The target is large ribosomal subunit protein eL20: MKAYRASGTFRSGKRDQPFTLDLVAEDDTDAENRVFSNFGSRHGTPRRFVRIESLETINPSKSTAPVVVAHFRGSATSEEE

The starting antibody Fv, numbered sequentially along each chain: VH: QVQLVQSGGGVVQPGRSLKLSCLASGYTFTSHSMNWVKQRPGRGLEWIGRIGGYNGRTHYNQDFKDRFTISRDKSKNTLYLQMNSLRPEDTAVYYCARSVDITGLDWGQGTLVTVSS VL: DIQMTQSPSTLSASVGDRVTITCKASENVGTRLSWYQQKPGKAPKLLIYGASSLETGVPSRFSGSGSGTDFTLTISSLQPDDFATYYCGQNYNFRWTFGQGTKVEVK

Predicted complex (target, then binder):
């Protein structure tokens, strides 16, 4: 599991709006699917209206997202790879 | 750590073509977008375009999109800028730059291109 | 495109001075703004990202503030190493644009 930072745009009425979303995923494919699912459930935004422009692995310590903090706090107190 | 090592610059005549290279190391090449930025002598910074790390899609500043092409070779961790129909105003230092945290850029050392008769 | 305007274009200062450089965006860019230092013959170096976050290894005398359209880079006590040109850059729509630069030079 890795920390990812996804960014891009989603359609919000009149304009595309930028987003930044930090998440935990196994790989790029898993991360992509989690981004689309997040917009579907939170915003009701169909996948075709979400455009992922960047999908980067990040140092988990640079994220304050609850899911990242919760996942890596336990892991970060042990050895890493 | 992260290194962006640029090459391919030089002196060329107007109307000719040149291909710049940017060798990346110290990170997973496809996990970050890569950019090209132009800086003319004594002038500011001008974004040329980017290639998405994740999706490989290119986006360009309209001023460059008809003559400049961004590409990459994932097996060589190398970003390219193909510059065609070069003009004297293309004389500049060209930087490759990696997007970091989507709000910042890590820069290569720059490559001088001189276009003169 | 979103235009970035820096003020001043040139600033004369002495070691120890507090230096303030401003950057104004033509549209709201949220906090997707970064600051760079460039010395002659060198590549730009990232100082501040996300408007106010200090990049690793950058001295704490550098700070950034602002959101929306108005941004400030501050050097609390100018050091000899800080004479350089400074640029702001924005990436709100994933299309980078930069300010024209501010040269900080010896008074």
């Amino acid at each position: 599991m890795k920390a990812y930072r996804a960014s891009g745009t989603f359609r919000s009425g009149k304009r595309d709006q930028p987003f930044t979303l930090d998440l935990v995923a196994e790989d790029d494919t898993d991360a992509e699917n989690r981004v689309f699912s997040n917009f579907g459930s939170r915003h009701g935004t169909p996948r075709r209206f979400v455009r992922i422009e960047s999908l980067e692995t990040i140092n988990p310590s640079k994220s304050t997202a609850p899911v990242v903090v919760a996942h890596f706090r336990g892991s970060a107190t042990s050895e890493e790879e | 750590q992260v290194q962006l090592v640029q090459s391919g610059g030089g002196v060329v005549q107007p109307g000719r073509s040149l291909k710049l290279s940017c060798l990346a190391s110290g990170y997973t090449f496809t996990s970050h977008s890569m950019n090209w930025v132009k800086q003319r002598p004594g002038r500011g910074l001008e974004w040329i375009g980017r290639i998405g790390g994740y999706n490989g899609r290119t986006h360009y500043n309209q001023d460059f999109k008809d003559r400049f092409t961004i590409s990459r070779d994932k097996s060589k961790n190398t970003l390219y800028l193909q510059m065609n129909s070069l003009r004297p105003e293309d004389t500049a230092v060209y930087y490759c730059a990696r997007s970091v945290d989507i709000t910042g850029l890590d820069w290569g050392q720059g490559t001088l291109v001189t276009v003169s008769s | 495109d979103i235009q970035m305007t820096q003020s001043p274009s040139t600033l004369s200062a002495s070691v120890g001075d507090r230096v303030t450089i401003t950057c104004k965006a033509s549209e709201n860019v949220g906090t997707r703004l970064s600051w760079y230092q460039q010395k002659p013959g060198k590549a730009p170096k990232l100082l501040i990202y996300g408007a106010s976050s200090l990049e690793t290894g950058v001295p704490s005398r550098f700070s950034g503030s602002g959101s929306g359209t108005d941004f400030t880079l501050t050097i609390s006590s100018l050091q000899p190493d800080d004479f350089a040109t400074y640029y702001c850059g924005q990436n709100y729509n994933f299309r980078w644009t930069f300010g024209q630069g501010t040269k900080v030079e010896v008074k």

All structures here were predicted, and every verdict on binding comes from computation on those models rather than from measurement.

## Step 1: light 32 and 49

Light R32→Q/Y49→W gave a predicted loss, and the starting design remained the parent sequence. In CDR-L1, R32 had hydrogen-bonded to target T20 and the backbone of target F19, while framework residue Y49 only grazed target K62. The variant could not be placed reliably on the target, so neither substitution could be singled out.

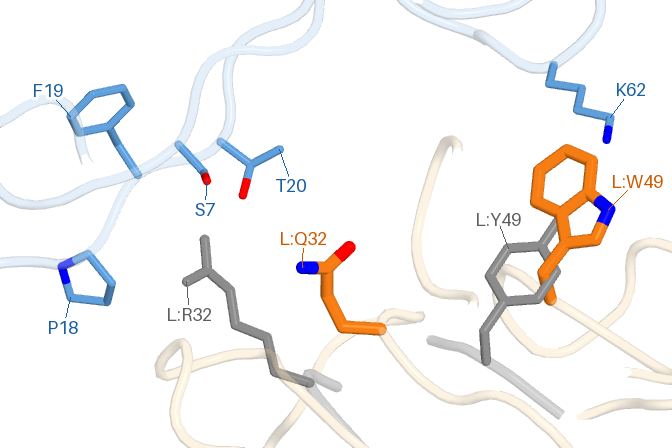
Light R32→Q/Y49→W near target F19, T20 and K62, with old side chains in gray, new ones in orange and target residues in blue. Here and below, any dashes link polar atoms that lie close in one sampled model; the discussion ignores those that don't recur across predictions.

## Step 2: heavy 33

With heavy S33→D, the modelled interface improved, and the substitution was carried forward. The CDR-H1 serine had made only glancing contact with target strand residues E53, S54 and E56. Aspartate hydrogen-bonded to target S54 and, through its backbone, to target E56. These bonds apparently outweighed the cost of placing another negative charge near that glutamate.

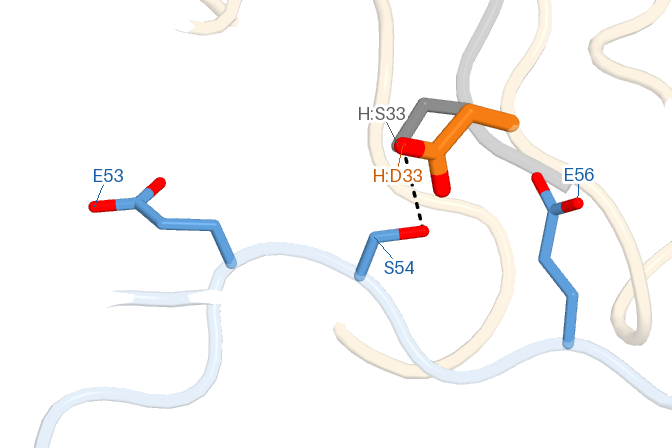
Heavy S33→D beside target E53, S54 and E56.

## Step 3: heavy 33 and 99

Heavy D33→S/S99→T was predicted to be deleterious and was dropped. The restored serine bonded to the backbone of target E53 instead of to S54 and E56. In CDR-H3, threonine lost the hydrogen bond from S99 to target E56, and heavy I102 also let go of that residue. A weaker hold on E56 plausibly outweighed the contacts gained elsewhere, though the share due to T99 was unclear.

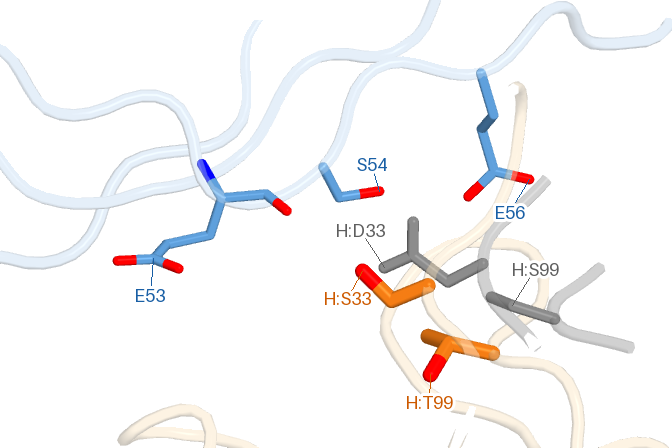
Heavy D33→S/S99→T with target E53, S54 and E56.

## Step 4: light 32 and 49

Light R32→G/Y49→W was predicted to be neutral, leaving the parent sequence unchanged. Glycine gave up the arginine's hydrogen bonds to target S7, T20 and the F19 backbone. Tryptophan still lay against target K62 but lacked the tyrosine's hydrogen bond to it. These light-chain bonds therefore seemed dispensable in this background.

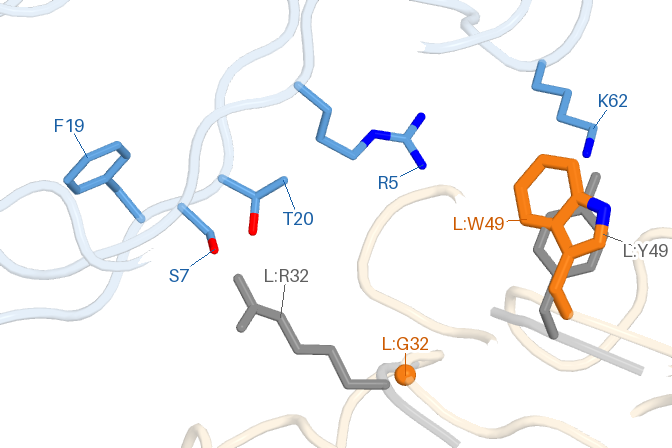
Light R32→G/Y49→W with target S7, F19, T20 and K62.

## Step 5: heavy 52

A predicted gain followed heavy G52→V, which joined the parent sequence. The CDR-H2 glycine had no persistent contact with the target, and valine merely brushed target E53. Nearby, heavy R50 gained a hydrogen bond to the target E53 backbone and heavy Y54 settled against target D28, while light Y49 no longer rested on target K62. Valine restricts the backbone far more than glycine does, so it may have helped by positioning its neighbours.

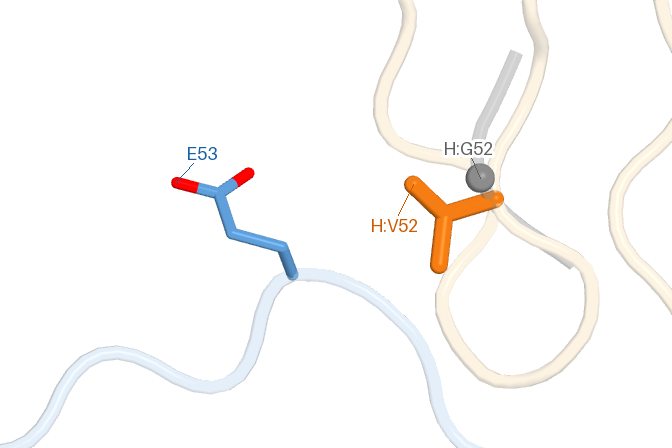
Heavy G52→V next to target E53.

## Step 6: heavy 33

Heavy D33→N was expected to hurt binding, so aspartate stayed. Asparagine removed the like-charge pairing with target E56 and kept the backbone bond to it, but it only leaned on target S54 and bonded to the target E53 backbone instead. Heavy R50 lost its own bond to that backbone, and heavy I102 lost its contacts with target E56. Of the three residues tried here, only aspartate hydrogen-bonded to target S54, which may explain its advantage.

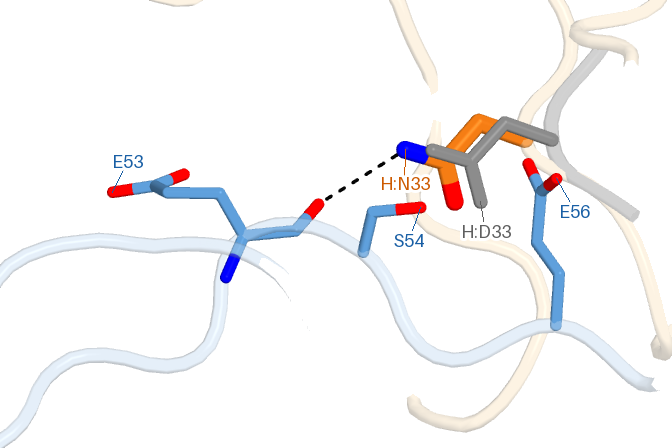
Heavy D33→N beside target E53, S54 and E56.

## Step 7: light 94

Light F94→L made no appreciable difference to predicted binding and was not kept. The CDR-L3 phenylalanine had covered target S7, G8 and E53, whereas the smaller leucine lay against target E53 and S54. Heavy R50 lost its salt bridge to target E53, but heavy D101 gained backbone hydrogen bonds to target R5 and E56 and contact with I58. The changes may have offset one another.

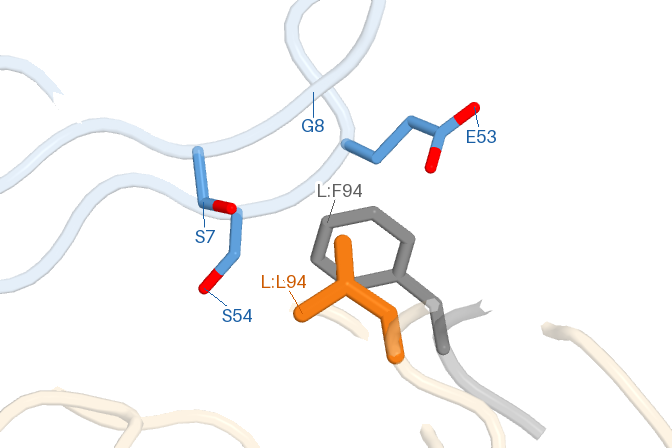
Light F94→L with target S7, G8, E53 and S54.

## Step 8: heavy 31 and light 94

The modelled interface deteriorated with heavy S31→K/light F94→H, and both were discarded. In CDR-H1, lysine formed a salt bridge with target D28, but it approached the like-charged target K2 and lost the serine's backbone-to-backbone bond with target T57. Histidine hydrogen-bonded to target S7 and stayed against E53, but no longer covered G8. Either substitution could have been responsible, and the new polar contacts were evidently not enough.

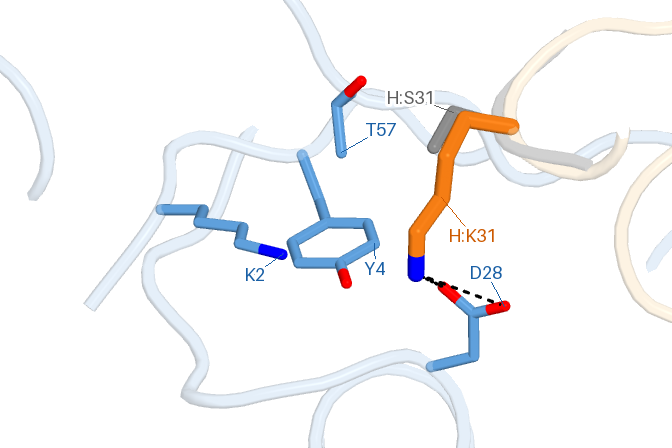
Heavy S31→K among target K2, Y4, D28 and T57.

## Step 9: heavy 102 and light 94

Heavy I102→T/light F94→W was predicted to stabilize the complex, and both entered the parent sequence. Tryptophan kept the phenylalanine's contacts with target S7, G8 and E53, extended to T9 and added a hydrogen bond to S7. In CDR-H3, threonine still touched target R5 and E56 but lost the isoleucine's contact with S7 and backbone bond to E56. Light R32 also lost its bonds to target S7 and T20.

An indole offers both a broad face and a hydrogen-bond donor, making W94 an attractive explanation, but it was never tested alone.

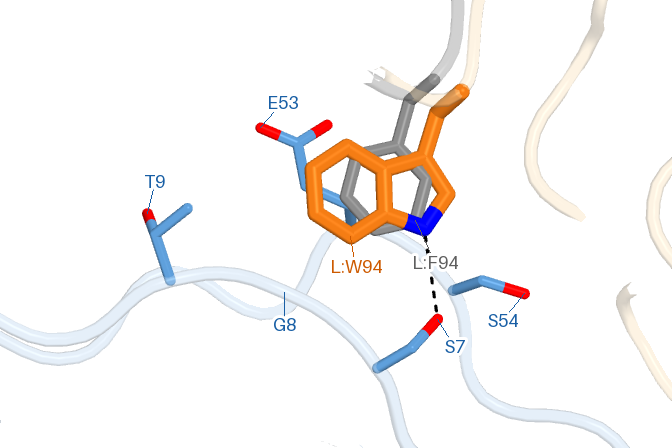
Light F94→W over target S7, G8, T9, E53 and S54.

## Step 10: light 55 and 92

For light E55→Q/Y92→D, predicted binding was essentially unchanged, and the parent sequence stood. The CDR-L2 glutamate had formed a salt bridge with target K62, and the CDR-L3 tyrosine had rested on target P18. Neither replacement kept a lasting contact, and heavy D101 also lost its salt bridge to target K62. New heavy-chain contacts with target E56, T57 and N59 may have compensated, or the lost ones may have contributed little.

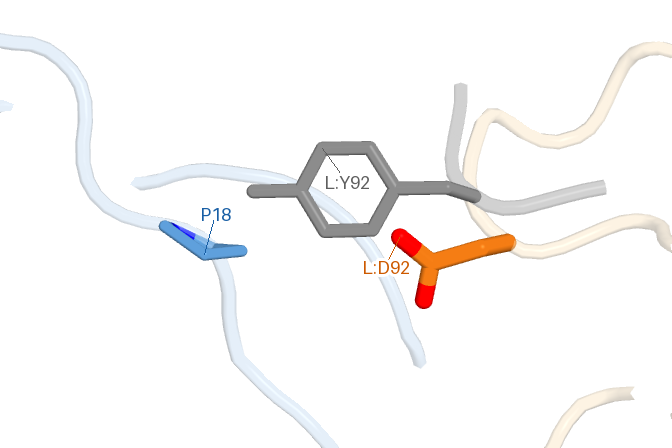
Light Y92→D near target P18.

## Step 11: heavy 59

Heavy H59→Y brought a predicted loss and was set aside. In the parent sequence, this CDR-H2 histidine only skimmed target E53. The larger tyrosine skimmed target R51 as well, without forming a definite interaction. The contacts did not explain the loss.

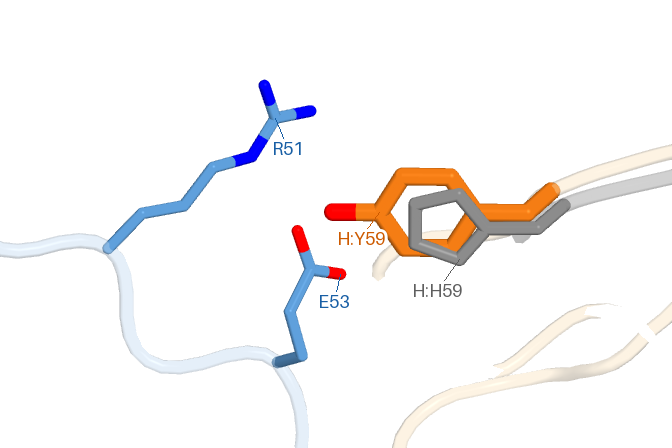
Heavy H59→Y near target R51 and E53.

## Step 12: light 32 and 49

Light R32→T/Y49→R was predicted to be beneficial and was carried forward. R32 by now only grazed target S7 and T20, and threonine made no consistent contact. The arginine at 49 had less contact with target K62 than the tyrosine had.

In CDR-H3, heavy D101 and T102 each gained a backbone hydrogen bond to target E56, while D101 lost its salt bridge with target K62 and T102 its contact with target R5. The benefit may thus have come indirectly, from a better seating of that loop, and could not be assigned to either substitution.

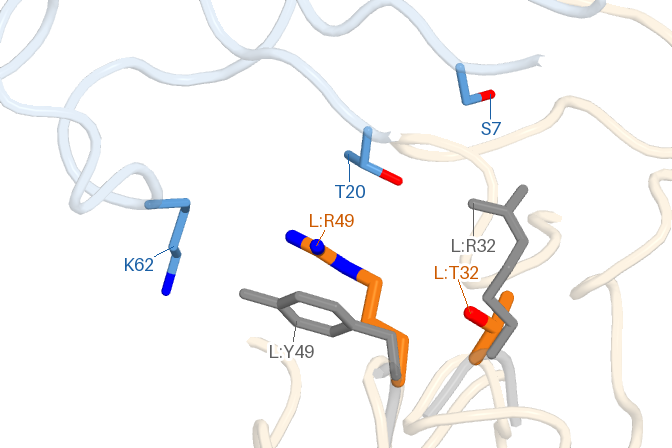
Light R32→T/Y49→R with target S7, T20 and K62.

## Step 13: heavy 32 and 59

Heavy H32→R/H59→Y was predicted to destabilize the complex severely and was rejected. In CDR-H1, arginine replaced the histidine's faint contacts with a salt bridge to target E56 and a hydrogen bond to the target T57 backbone. However, neighbouring heavy S31 lost its backbone pairing with target T57, suggesting that the long side chain disturbed the loop. Y59, already unfavorable on its own, remained marginal to target E53.

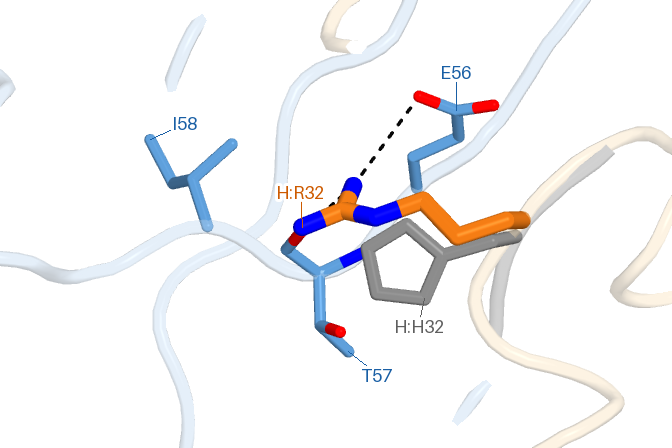
Heavy H32→R beside target E56, T57 and I58.

## Step 14: heavy 52 and 99

A large predicted loss came with heavy V52→A/S99→D, so neither was retained. V52 had only brushed target E53, while S99 had hydrogen-bonded to target E56. The variant yielded no trustworthy arrangement of the complex. Aspartate would have replaced a hydrogen-bond donor with a negative charge facing a glutamate, and alanine may have weakened valine's support of CDR-H2, but the two effects were not separated.

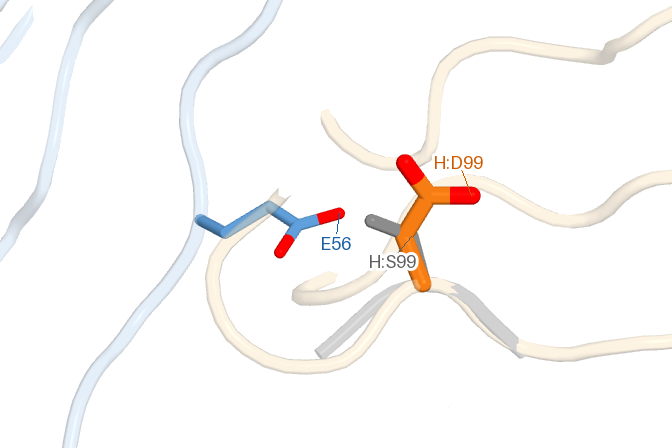
Heavy S99→D near target E56, with the variant superimposed on the parent sequence's complex.

## Step 15: heavy 32

Heavy H32→R alone was expected to hurt binding greatly, and histidine stayed. Although the histidine had only light contact with target E56 and T57, its replacement left the binding geometry uncertain. Arginine was thus sufficient for a large predicted loss without the Y59 of step 13, perhaps because it fitted poorly beside the bonds that CDR-H1 made to the target strand.

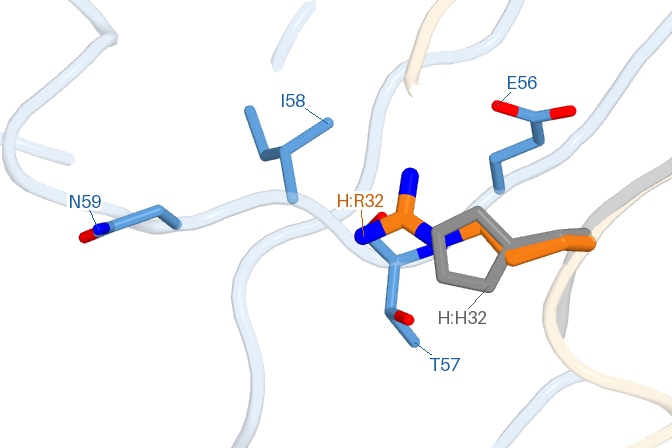
Heavy H32→R near target E56, T57, I58 and N59, with the variant overlaid on the parent sequence's complex.

## Step 16: heavy 101

The modelled interface deteriorated sharply with heavy D101→N, which was not adopted. The CDR-H3 aspartate had lain against target R5, formed a salt bridge with it and bonded through its backbone to target E56. No dependable placement emerged for the variant. Since asparagine is almost the same size but uncharged, the result pointed to a need for the negative charge, probably to pair with target R5.

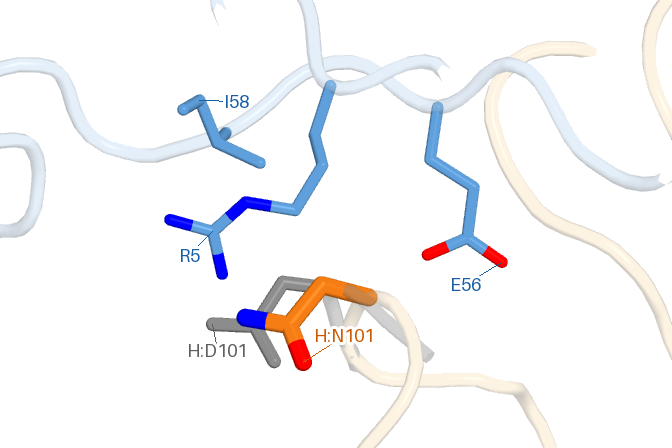
Heavy D101→N near target R5, E56 and I58, with the variant superimposed on the parent sequence's complex.

## Step 17: heavy 102 and light 94

Heavy T102→A/light W94→T was predicted to be strongly deleterious, and the parent sequence was kept. T102 had made a backbone bond to target E56, while W94 had spanned target S7, G8, T9 and E53 and hydrogen-bonded to S7. The variant's position on the target could not be established. Alanine can in principle keep a backbone bond, whereas threonine cannot cover the area of an indole, so losing W94 was the likelier cause, though it was not isolated.

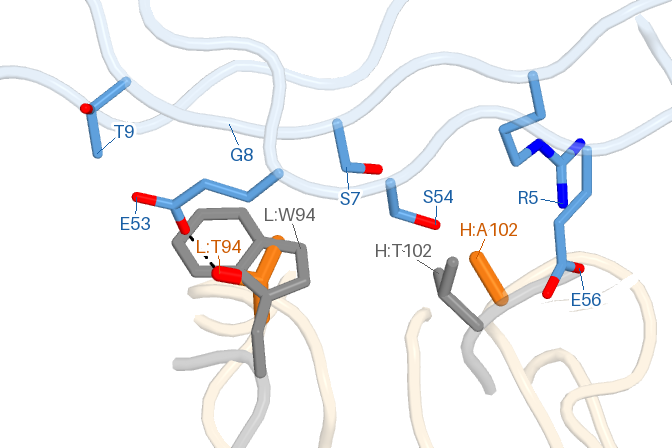
Heavy T102→A/light W94→T with target R5, S7, G8, T9, E53, S54 and E56.

## The resulting design

The best design was the one from step 12, carrying heavy S33→D/G52→V/I102→T and light R32→T/Y49→R/F94→W. Its interface was modelled with confidence, and its predicted binding was far better than that of the starting design.

Its sequence: VH: QVQLVQSGGGVVQPGRSLKLSCLASGYTFTSHDMNWVKQRPGRGLEWIGRIVGYNGRTHYNQDFKDRFTISRDKSKNTLYLQMNSLRPEDTAVYYCARSVDTTGLDWGQGTLVTVSS VL: DIQMTQSPSTLSASVGDRVTITCKASENVGTTLSWYQQKPGKAPKLLIRGASSLETGVPSRFSGSGSGTDFTLTISSLQPDDFATYYCGQNYNWRWTFGQGTKVEVK

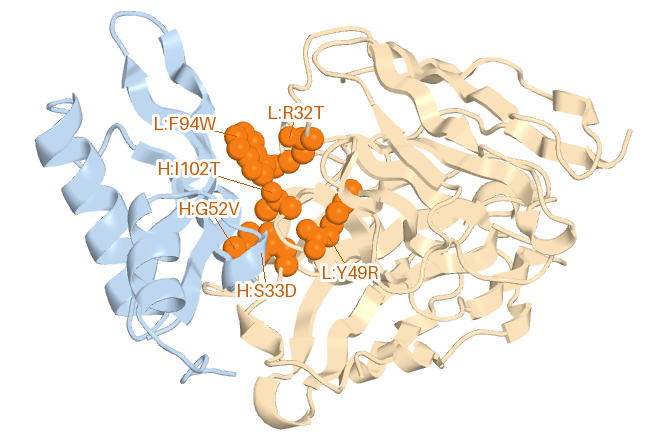
The whole final complex, with the target in pale blue, the binder in pale orange and side chains that differ from the start as orange spheres.

## What the predictions favored

The predictions favored a binder that hydrogen-bonded along the target strand from E53 to T57, with E56 at the centre. Short polar residues suited this stretch: heavy S31 paired with the target T57 backbone, D33 bonded to target S54, and S99 donated a bond to target E56. The backbones of heavy D33, D101 and T102 also bonded to that glutamate. Heavy V52 was preferred to glycine, apparently as loop support.

On the neighbouring strand, the models favored an acidic heavy 101 opposite target R5. The best design also set a broad aromatic, light W94, over target S7 to T9, although that residue was only tested alongside other substitutions. Heavy R50 paired with target E53, and heavy Y54 lay against target D28, E32, I52 and L55, but neither was varied. Light-chain contacts with target P18, F19, T20 and K62 appeared more expendable.

The predictions argued against arginine at heavy 32, tyrosine at heavy 59 and asparagine in place of either heavy D33 or D101. Variants that replaced heavy S31 or S99, or shrank light W94, also lost predicted binding, though always with a second substitution. Charge matching alone was a poor guide: an aspartate near target E56 gave a predicted gain, while both variants that added a salt bridge from CDR-H1 lost the backbone pairing with target T57 and were predicted to bind less well.